Interviewer: The target is 5-formyltetrahydrofolate cyclo-ligase from Lentilactobacillus: MSEQNLSKPQLRKIQAKKINEFFQREDAAEFITNLESRLYTDPDYLNSQIIGITLSMPGELDTSPIIKHSLQNDKQVVVPRTLPHRQMEFVLLEEDTHLSQTPFGTREPEGGEIIDKTDIDALIVPGLAFSKNHYRVGFGGGFYDRYLADFVGKSISLALPPQLYERPKWPVEPHDILVDKIIY

The starting binder is a nanobody: EVQLVESGGGVVQPGGSLRLSCAASGFTFPIDVMYWYRQAAGIERELIARINYSGTIAYVDSVKGRFTISRDNSENTMYLQMNSLRAEDTGLYYCAARSRDPVGRPLVKYWGQGTLVTVSS

In silico complex, binder last:
């Protein structure tokens, strides 16, 4: 049956399963390494000094290699902290940054220097599904849709094979925020 | 001593044009990002455009198609060509710049004093 009839919650369940199955493949590590290499040579990443990126959870593309690569290549990394009303702020990740676990299982910085949205050069945006025409399905909280609404830097998503669609197979809303670039 | 000096502000009628300049001096390292902000009376300062060293440009929606940002890396000078000016473009226009200091903090951002743009009929 066509996936175009699925709700976003139904699609999220399907995508979580597909992504977990992908991680079990023998060639998964090769795909991930190639995907990261494409990020590392992308001009929007290369020319960025301040990179925003999540601290990934189990079942997501692991962001720790990207964070490590960015720090090793003279970039600063900022990581999100949630606020009320589905807002976020990004905090500079330093050697002494203390991370705490939220009720949702994510890790967030305690304290630290908040980096203004206008100073973030590129933002690595997570999701469960991406379309080649730049739509994204997130994890359901709407945090990135709110944050990206007035973000002037470059939003970049990395799509594993199960995450990539030619066109959205989900309902799109008029206020859904597109990502600027999908690397696949 | 780092300095950012804006120029080119003035009074113009709606539909008119102005070109702003920002001359940067005193930076020891290359300037990574240069910004134009504006501040209307009683409103918080807002970003309107930015340009990085490699020429990557971003605009806010309200100025797209009307304003053009550019920079001359050899002169450490940034420009803002403002066309089709509207009354709501009236405000104090600030230059800002970010430079990478290999020893200092990653976000050292410097501000100019601003140049006034008045759009009135």
């Amino acid at each position: 049956m066509s996936e175009q009839n699925l709700s976003k919650p139904q699609l999220r369940k399907i995508q979580a399963k597909k992504i977990n199955e992908f991680f079990q493949r023998e060639d998964a590590a090769e795909f991930i390494t190639n995907l990261e290499s494409r990020l590392y040579t992308d001009p929007d990443y290369l020319n960025s000094q301040i990179i925003g990126i999540t601290l990934s959870m189990p079942g997501e593309l692991d962001t720790s290699p990207i964070i490590k690569h960015s720090l090793q290549n003279d970039k600063q990394v900022v990581v999100p902290r949630t606020l009320p009303h589905r807002q976020m702020e990004f905090v500079l990740l330093e050697e002494d940054t203390h991370l705490s676990q939220t009720p949702f299982g994510t890790r967030e910085p305690e304290g630290g220097e908040i980096i203004d949205k206008t100073d973030i050069d590129a933002l690595i945006v997570p999701g469960l599904a991406f379309s080649k025409n730049h739509y994204r399905v997130g994890f359901g909280g709407g945090f990135y849709d709110r944050y990206l609404a007035d973000f002037v830097g470059k939003s970049i998503s990395l799509a594993l094979p199960p995450q990539l669609y030619e066109r959205p197979k989900w309902p799109v809303e008029p206020h859904d925020i597109l990502v600027d670039k999908i690397i696949y | 001593e780092v300095q950012l000096v804006e120029s080119g502000g003035g009074v113009v009628q709606p539909g008119g044009s102005l070109r702003l300049s920002c001359a940067a001096s005193g930076f020891t390292f290359p300037i990574d990002v240069m910004y134009w902000y504006r501040q209307a009376a009683g409103i918080e300062r807002e970003l309107i455009a930015r340009i990085n060293y490699s020429g990557t440009i971003a605009y806010v929606d309200s100025v797209k198609g009307r304003f053009t940002i550019s920079r001359d890396n050899s002169e450490n000078t940034m420009y803002l060509q403002m066309n089709s000016l509207r009354a709501e473009d009236t405000g104090l226009y600030y230059c800002a710049a970010r430079s990478r200091d290999p020893v200092g903090r990653p976000l050292v951002k410097y501000w100019g004093q601003g140049t006034l743009v008045t759009v009135s009929s």

Where does it sit?

Designer: Its modeled site centers on target residues Thr118, Asp119 and Asp121, with Gln49, Ile50 and Val152 nearby. All three binder CDR loops and some framework residues take part. Numbering runs sequentially along each chain, without an antibody scheme. The structures and binding effects are computed estimates, untested by experiment.

Interviewer: Take that as the working design. Does Y35L+T56A improve, impair or maintain binding?

Designer: It likely impairs it severely. Binder Tyr35 in CDR1 hydrogen-bonds to target Asp119, while Thr56 in CDR2 only grazes target Lys154. The variant has no reliable placement. Leucine's lack of a hydroxyl is a plausible cause, but neither swap is isolated.

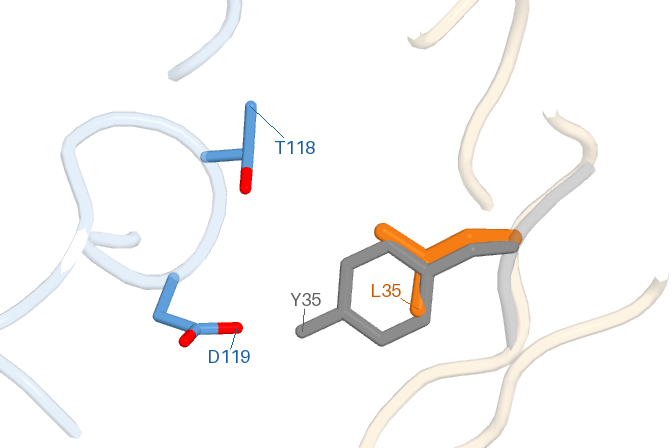
Y35L is shown with the old side chain in gray, the new in orange, and target Thr118 and Asp119 in blue. These views use one predicted model apiece and draw its polar contacts as dashes; the text follows the consensus of the predictions, so the two can differ.

Interviewer: If D32G were the only difference from the working design, would binding stay the same?

Designer: No, it is predicted to decrease. Binder Asp32 in CDR1 rests against target Gln49, close to the like charge of target Asp121. Glycine removes that repulsion, yet the pose becomes uncertain. Losing the packing or loosening the loop may outweigh the relief.

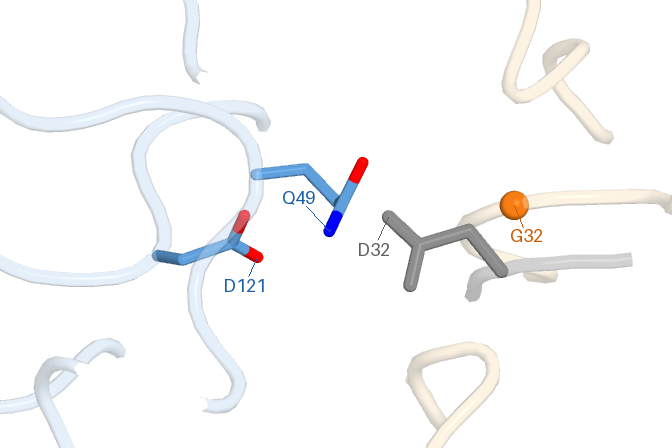
D32G is shown with target Gln49 and Asp121.

Interviewer: Would I regret ordering D32S+K109E?

Designer: Probably; predicted binding gets far worse. Binder Lys109 in CDR3 forms a salt bridge with target Asp119, and glutamate would set acid against acid. Serine also alters the contact with target Gln49, so either swap could contribute to the unsettled pose.

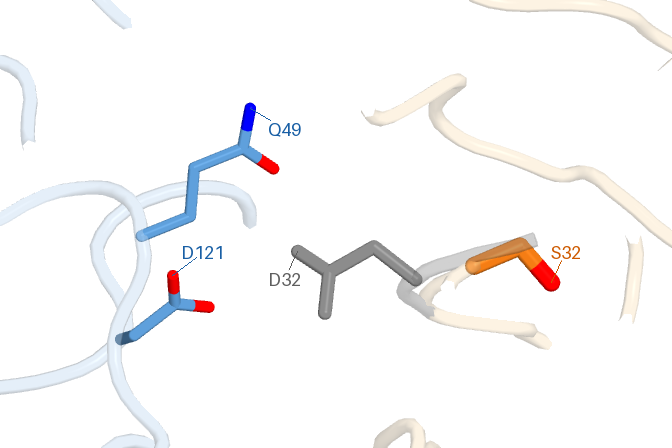
D32S is shown with target Gln49 and Asp121, with the variant laid onto the earlier pose.

Interviewer: Does R50N+K109N leave affinity intact?

Designer: No, predicted affinity drops sharply. Binder Arg50 in CDR2 hydrogen-bonds to the backbone of target Thr118 and pairs with target Asp121. Short, neutral asparagines replace both it and binder Lys109, plausibly leaving the acidic patch short of partners. No dependable complex emerges.

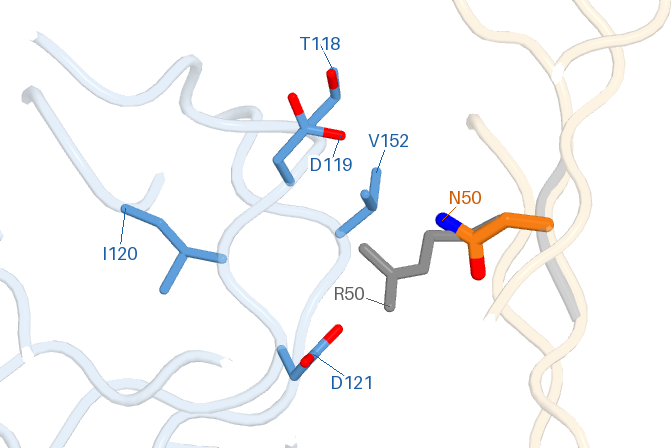
R50N is overlaid on the earlier pose beside target Thr118 through Asp121 and Val152.

Interviewer: What is your estimate for K109S alone?

Designer: It likely impairs binding greatly. Serine cannot keep the salt bridge to target Asp119, and the binder's position becomes doubtful. This single swap suggests that a long, positive side chain matters here, consistent with the glutamate and asparagine variants.

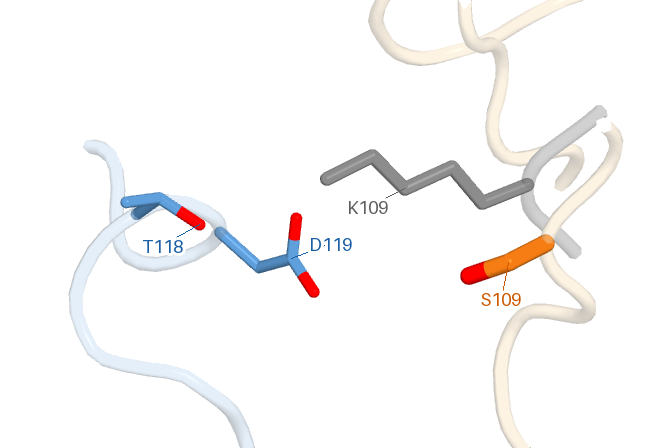
K109S is shown with target Thr118 and Asp119.

Interviewer: With only D32S+R50K changed, would binding remain the same?

Designer: No, it is expected to fall steeply, with no clear docking arrangement. Lysine keeps the charge of binder Arg50 but lacks the branched guanidinium group that can engage target Thr118 and Asp121 together. That may matter, though the accompanying serine prevents firm attribution.

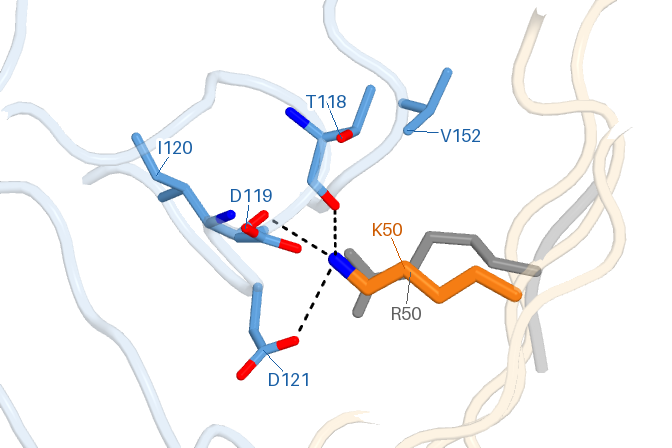
R50K is shown with target Thr118 through Asp121 and Val152.

Interviewer: Is R98I something I'd regret ordering?

Designer: Probably; modeled binding is much worse. Binder Arg98 in CDR3 lies against target Ile50, hydrogen-bonds to the backbone of target Asp119 and forms a salt bridge with target Asp121. Isoleucine could supply only packing, which may explain why the variant finds no convincing fit.

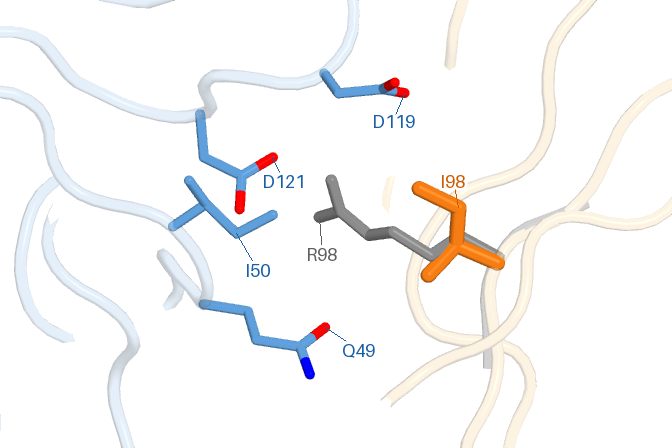
R98I is overlaid on the earlier pose beside target Gln49, Ile50, Asp119 and Asp121.

Interviewer: Does R98K preserve affinity?

Designer: No, computed affinity drops heavily, and the placement is again unreliable. Charge alone appears insufficient. Arginine's reach and multiple hydrogen-bond donors probably let it join the target's backbone and carboxylate at once.

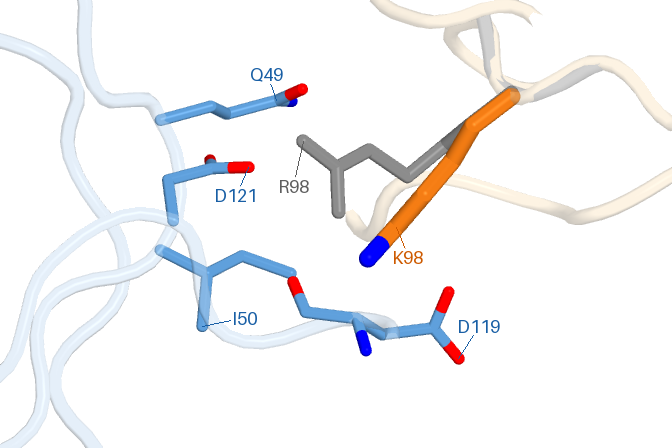
R98K is overlaid on the earlier pose beside target Gln49, Ile50, Asp119 and Asp121.

Interviewer: Would N52I improve, impair or maintain binding?

Designer: It likely impairs it severely. Binder Asn52 in CDR2 only brushes target Asn47, yet with isoleucine the complex is poorly defined. That faint contact doesn't explain so large a loss.

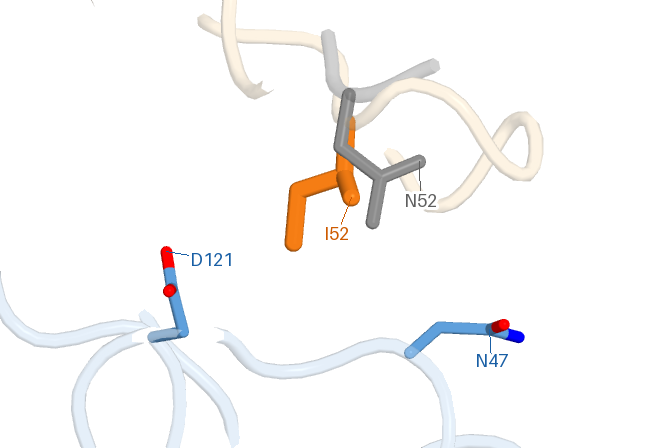
N52I is shown with target Asn47 and Asp121.

Interviewer: If R50V were the only change, would binding hold steady?

Designer: No, it is predicted to decrease greatly, with no trustworthy pose. Valine is short and nonpolar, so it cannot replace the bonds to target Thr118 and Asp121. Here the loss traces to binder position 50 alone.

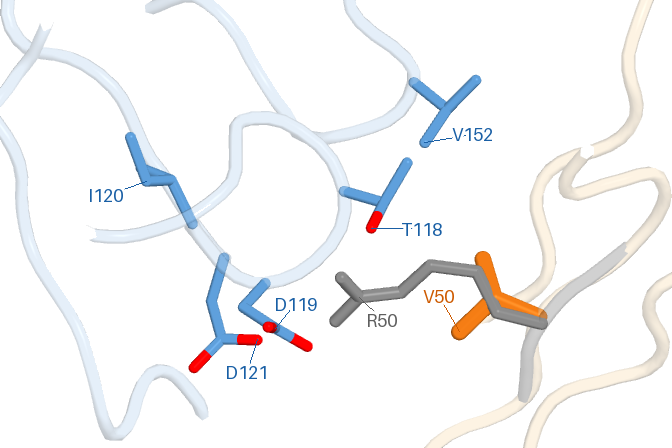
R50V is overlaid on the earlier pose beside target Thr118 through Asp121 and Val152.

Interviewer: Binding-wise, would I regret Y35N+N52T?

Designer: Probably; the prediction is far worse, and the binder's placement is unclear. Asparagine is polar but may be too short to reach target Asp119 as binder Tyr35 does. Binder position 52 is also sensitive, so either swap could be responsible. The working design is still the starting sequence.

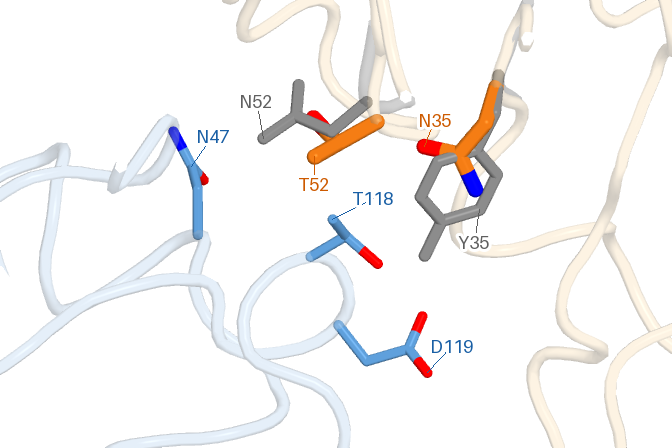
Y35N+N52T is shown with target Asn47, Thr118 and Asp119.

Interviewer: Does I57P leave affinity as it is?

Designer: No, predicted affinity actually increases. Neither isoleucine nor proline at this CDR2 position keeps a consistent contact with the target, but binder Arg50 now also leans against target Val152. Proline restricts the backbone and may hold the loop in a helpful shape. I57P joins the working design.

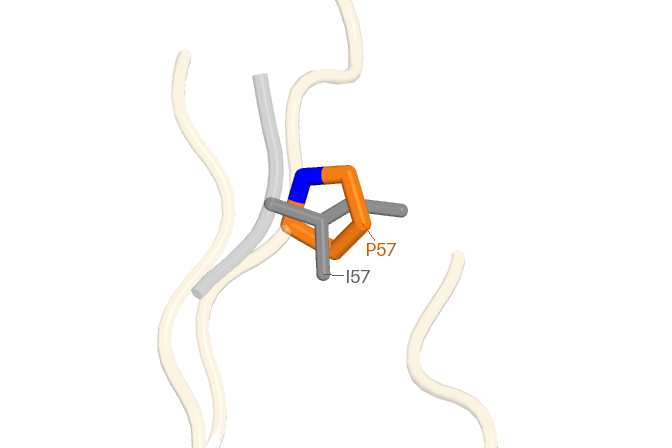
I57P is shown with no target residue close enough to draw.

Interviewer: On that background, what do you estimate for R50Q?

Designer: It likely impairs binding greatly. Binder Arg50 now engages target Thr118, Asp121 and Val152, and with glutamine no settled pose remains. Together with the asparagine, lysine and valine variants, this suggests a need for arginine's combination of length and hydrogen-bonding geometry. Arginine stays.

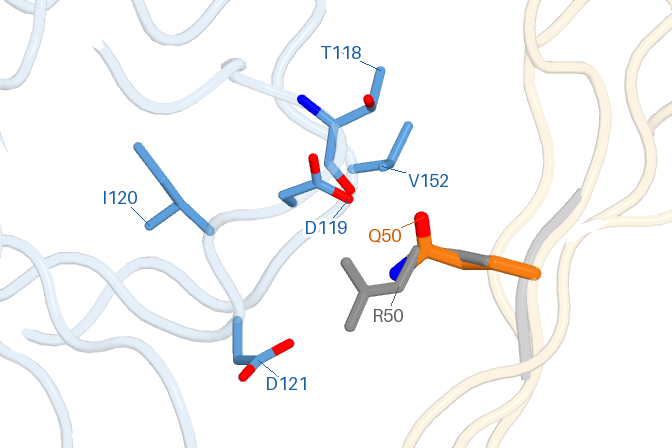
R50Q is overlaid on the earlier pose beside target Thr118 through Asp121 and Val152.

Interviewer: If V33N+S54A were the only difference, would binding remain the same?

Designer: No, it is predicted to increase. Binder Val33 in CDR1 hardly reaches target Asp121, whereas asparagine hydrogen-bonds to it. Position 54 in CDR2 skims target Asn47 as either serine or alanine.

Elsewhere, binder Arg50 and Arg100 gain hydrogen bonds to the backbones of target Ile120 and Asp74, respectively, and binder Asp32 no longer sits close to target Asp121. An amide donor suits this acidic patch, though the two swaps' contributions can't be separated. Both are carried forward.

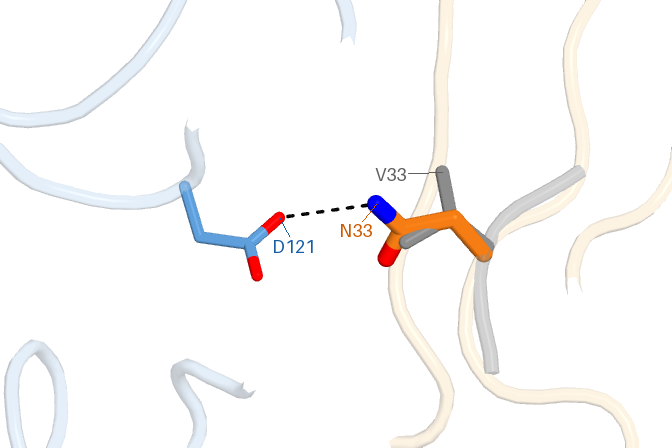
V33N is shown with target Asp121.

Interviewer: Would I regret ordering R100K?

Designer: Not really; predicted binding is about unchanged. In CDR3, lysine trades arginine's hydrogen bond to the backbone of target Asp74 for a salt bridge with its side chain. Meanwhile, binder Arg50 loses its salt bridge to target Asp121. The changes may roughly cancel, and the working design keeps Arg100.

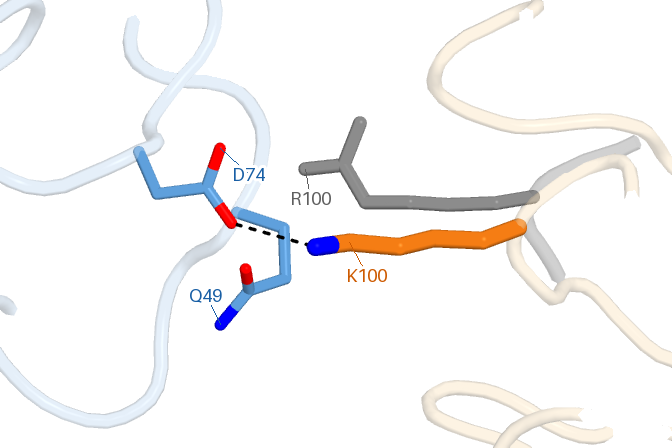
R100K is shown with target Gln49 and Asp74.

Interviewer: Does P106R leave affinity where it was?

Designer: No, modeled affinity rises. Binder Pro106 in CDR3 makes only glancing contact with target Gln76. Arginine lies along target Leu92 and forms a salt bridge with target Glu113, so its hydrocarbon stem and charged tip both appear useful.

Neighboring binder Leu107 gains packing against target Gln49 and a hydrogen bond from its own backbone to target Gln76. These gains seem to outweigh the loss of the salt bridge between binder Arg50 and target Asp121. P106R is kept.

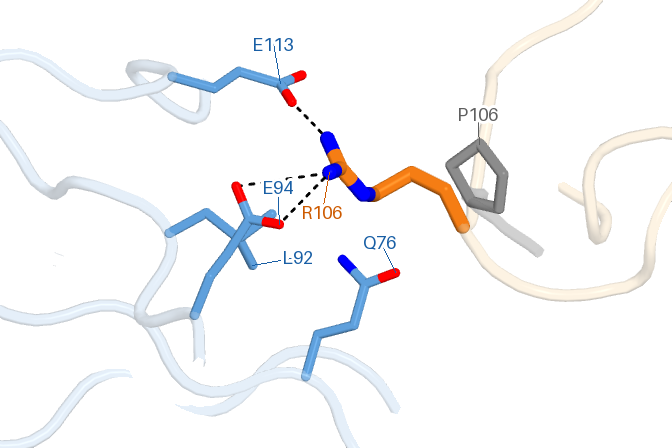
P106R is shown with target Gln76, Leu92, Glu94 and Glu113.

Interviewer: Which design comes out best overall?

Designer: The one carrying V33N+S54A+I57P+P106R. It is predicted to bind far better than the start, and its interface is modeled with confidence. Its sequence is: EVQLVESGGGVVQPGGSLRLSCAASGFTFPIDNMYWYRQAAGIERELIARINYAGTPAYVDSVKGRFTISRDNSENTMYLQMNSLRAEDTGLYYCAARSRDPVGRRLVKYWGQGTLVTVSS

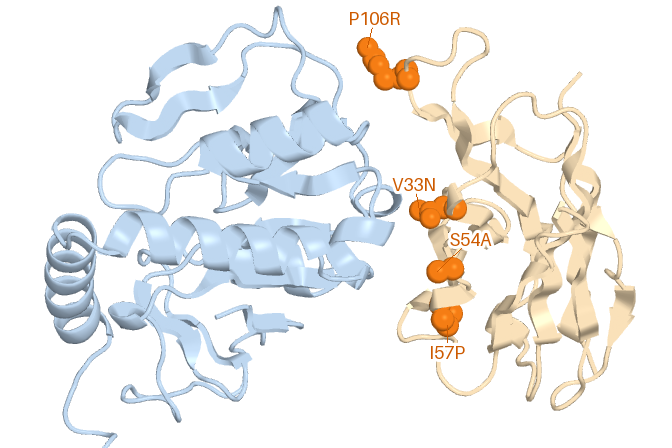
The whole final complex is shown with the target pale blue, the binder pale orange, and the side chains changed by V33N+S54A+I57P+P106R as orange spheres.

Interviewer: So what does this target want from a binder?

Designer: The predictions favor positive charges and hydrogen-bond donors around target Thr118 through Asp121. On the binder, single swaps support arginine at 50 and 98 and lysine at 109. Arg50 ends up without its salt bridge, so its backbone bonds and packing may matter more. Binder Asn33, Tyr35 and Tyr37 add hydrogen bonds to target Asp121, Asp119 and Thr118, respectively, though none is varied alone.

Around that polar center, binder Leu47 and Ala58 cover target Val152, and binder Leu107 meets target Gln49, Ile50 and Gln76. The models also favor proline at binder position 57, perhaps for loop shape, and arginine at 106, reaching target Leu92 and Glu113.

They disfavor replacing binder Arg50 or Arg98, and at 98 even lysine falls far short. They also argue against removing or reversing the charge of binder Lys109, putting glycine at 32 or isoleucine at 52, and, less certainly, giving up Tyr35.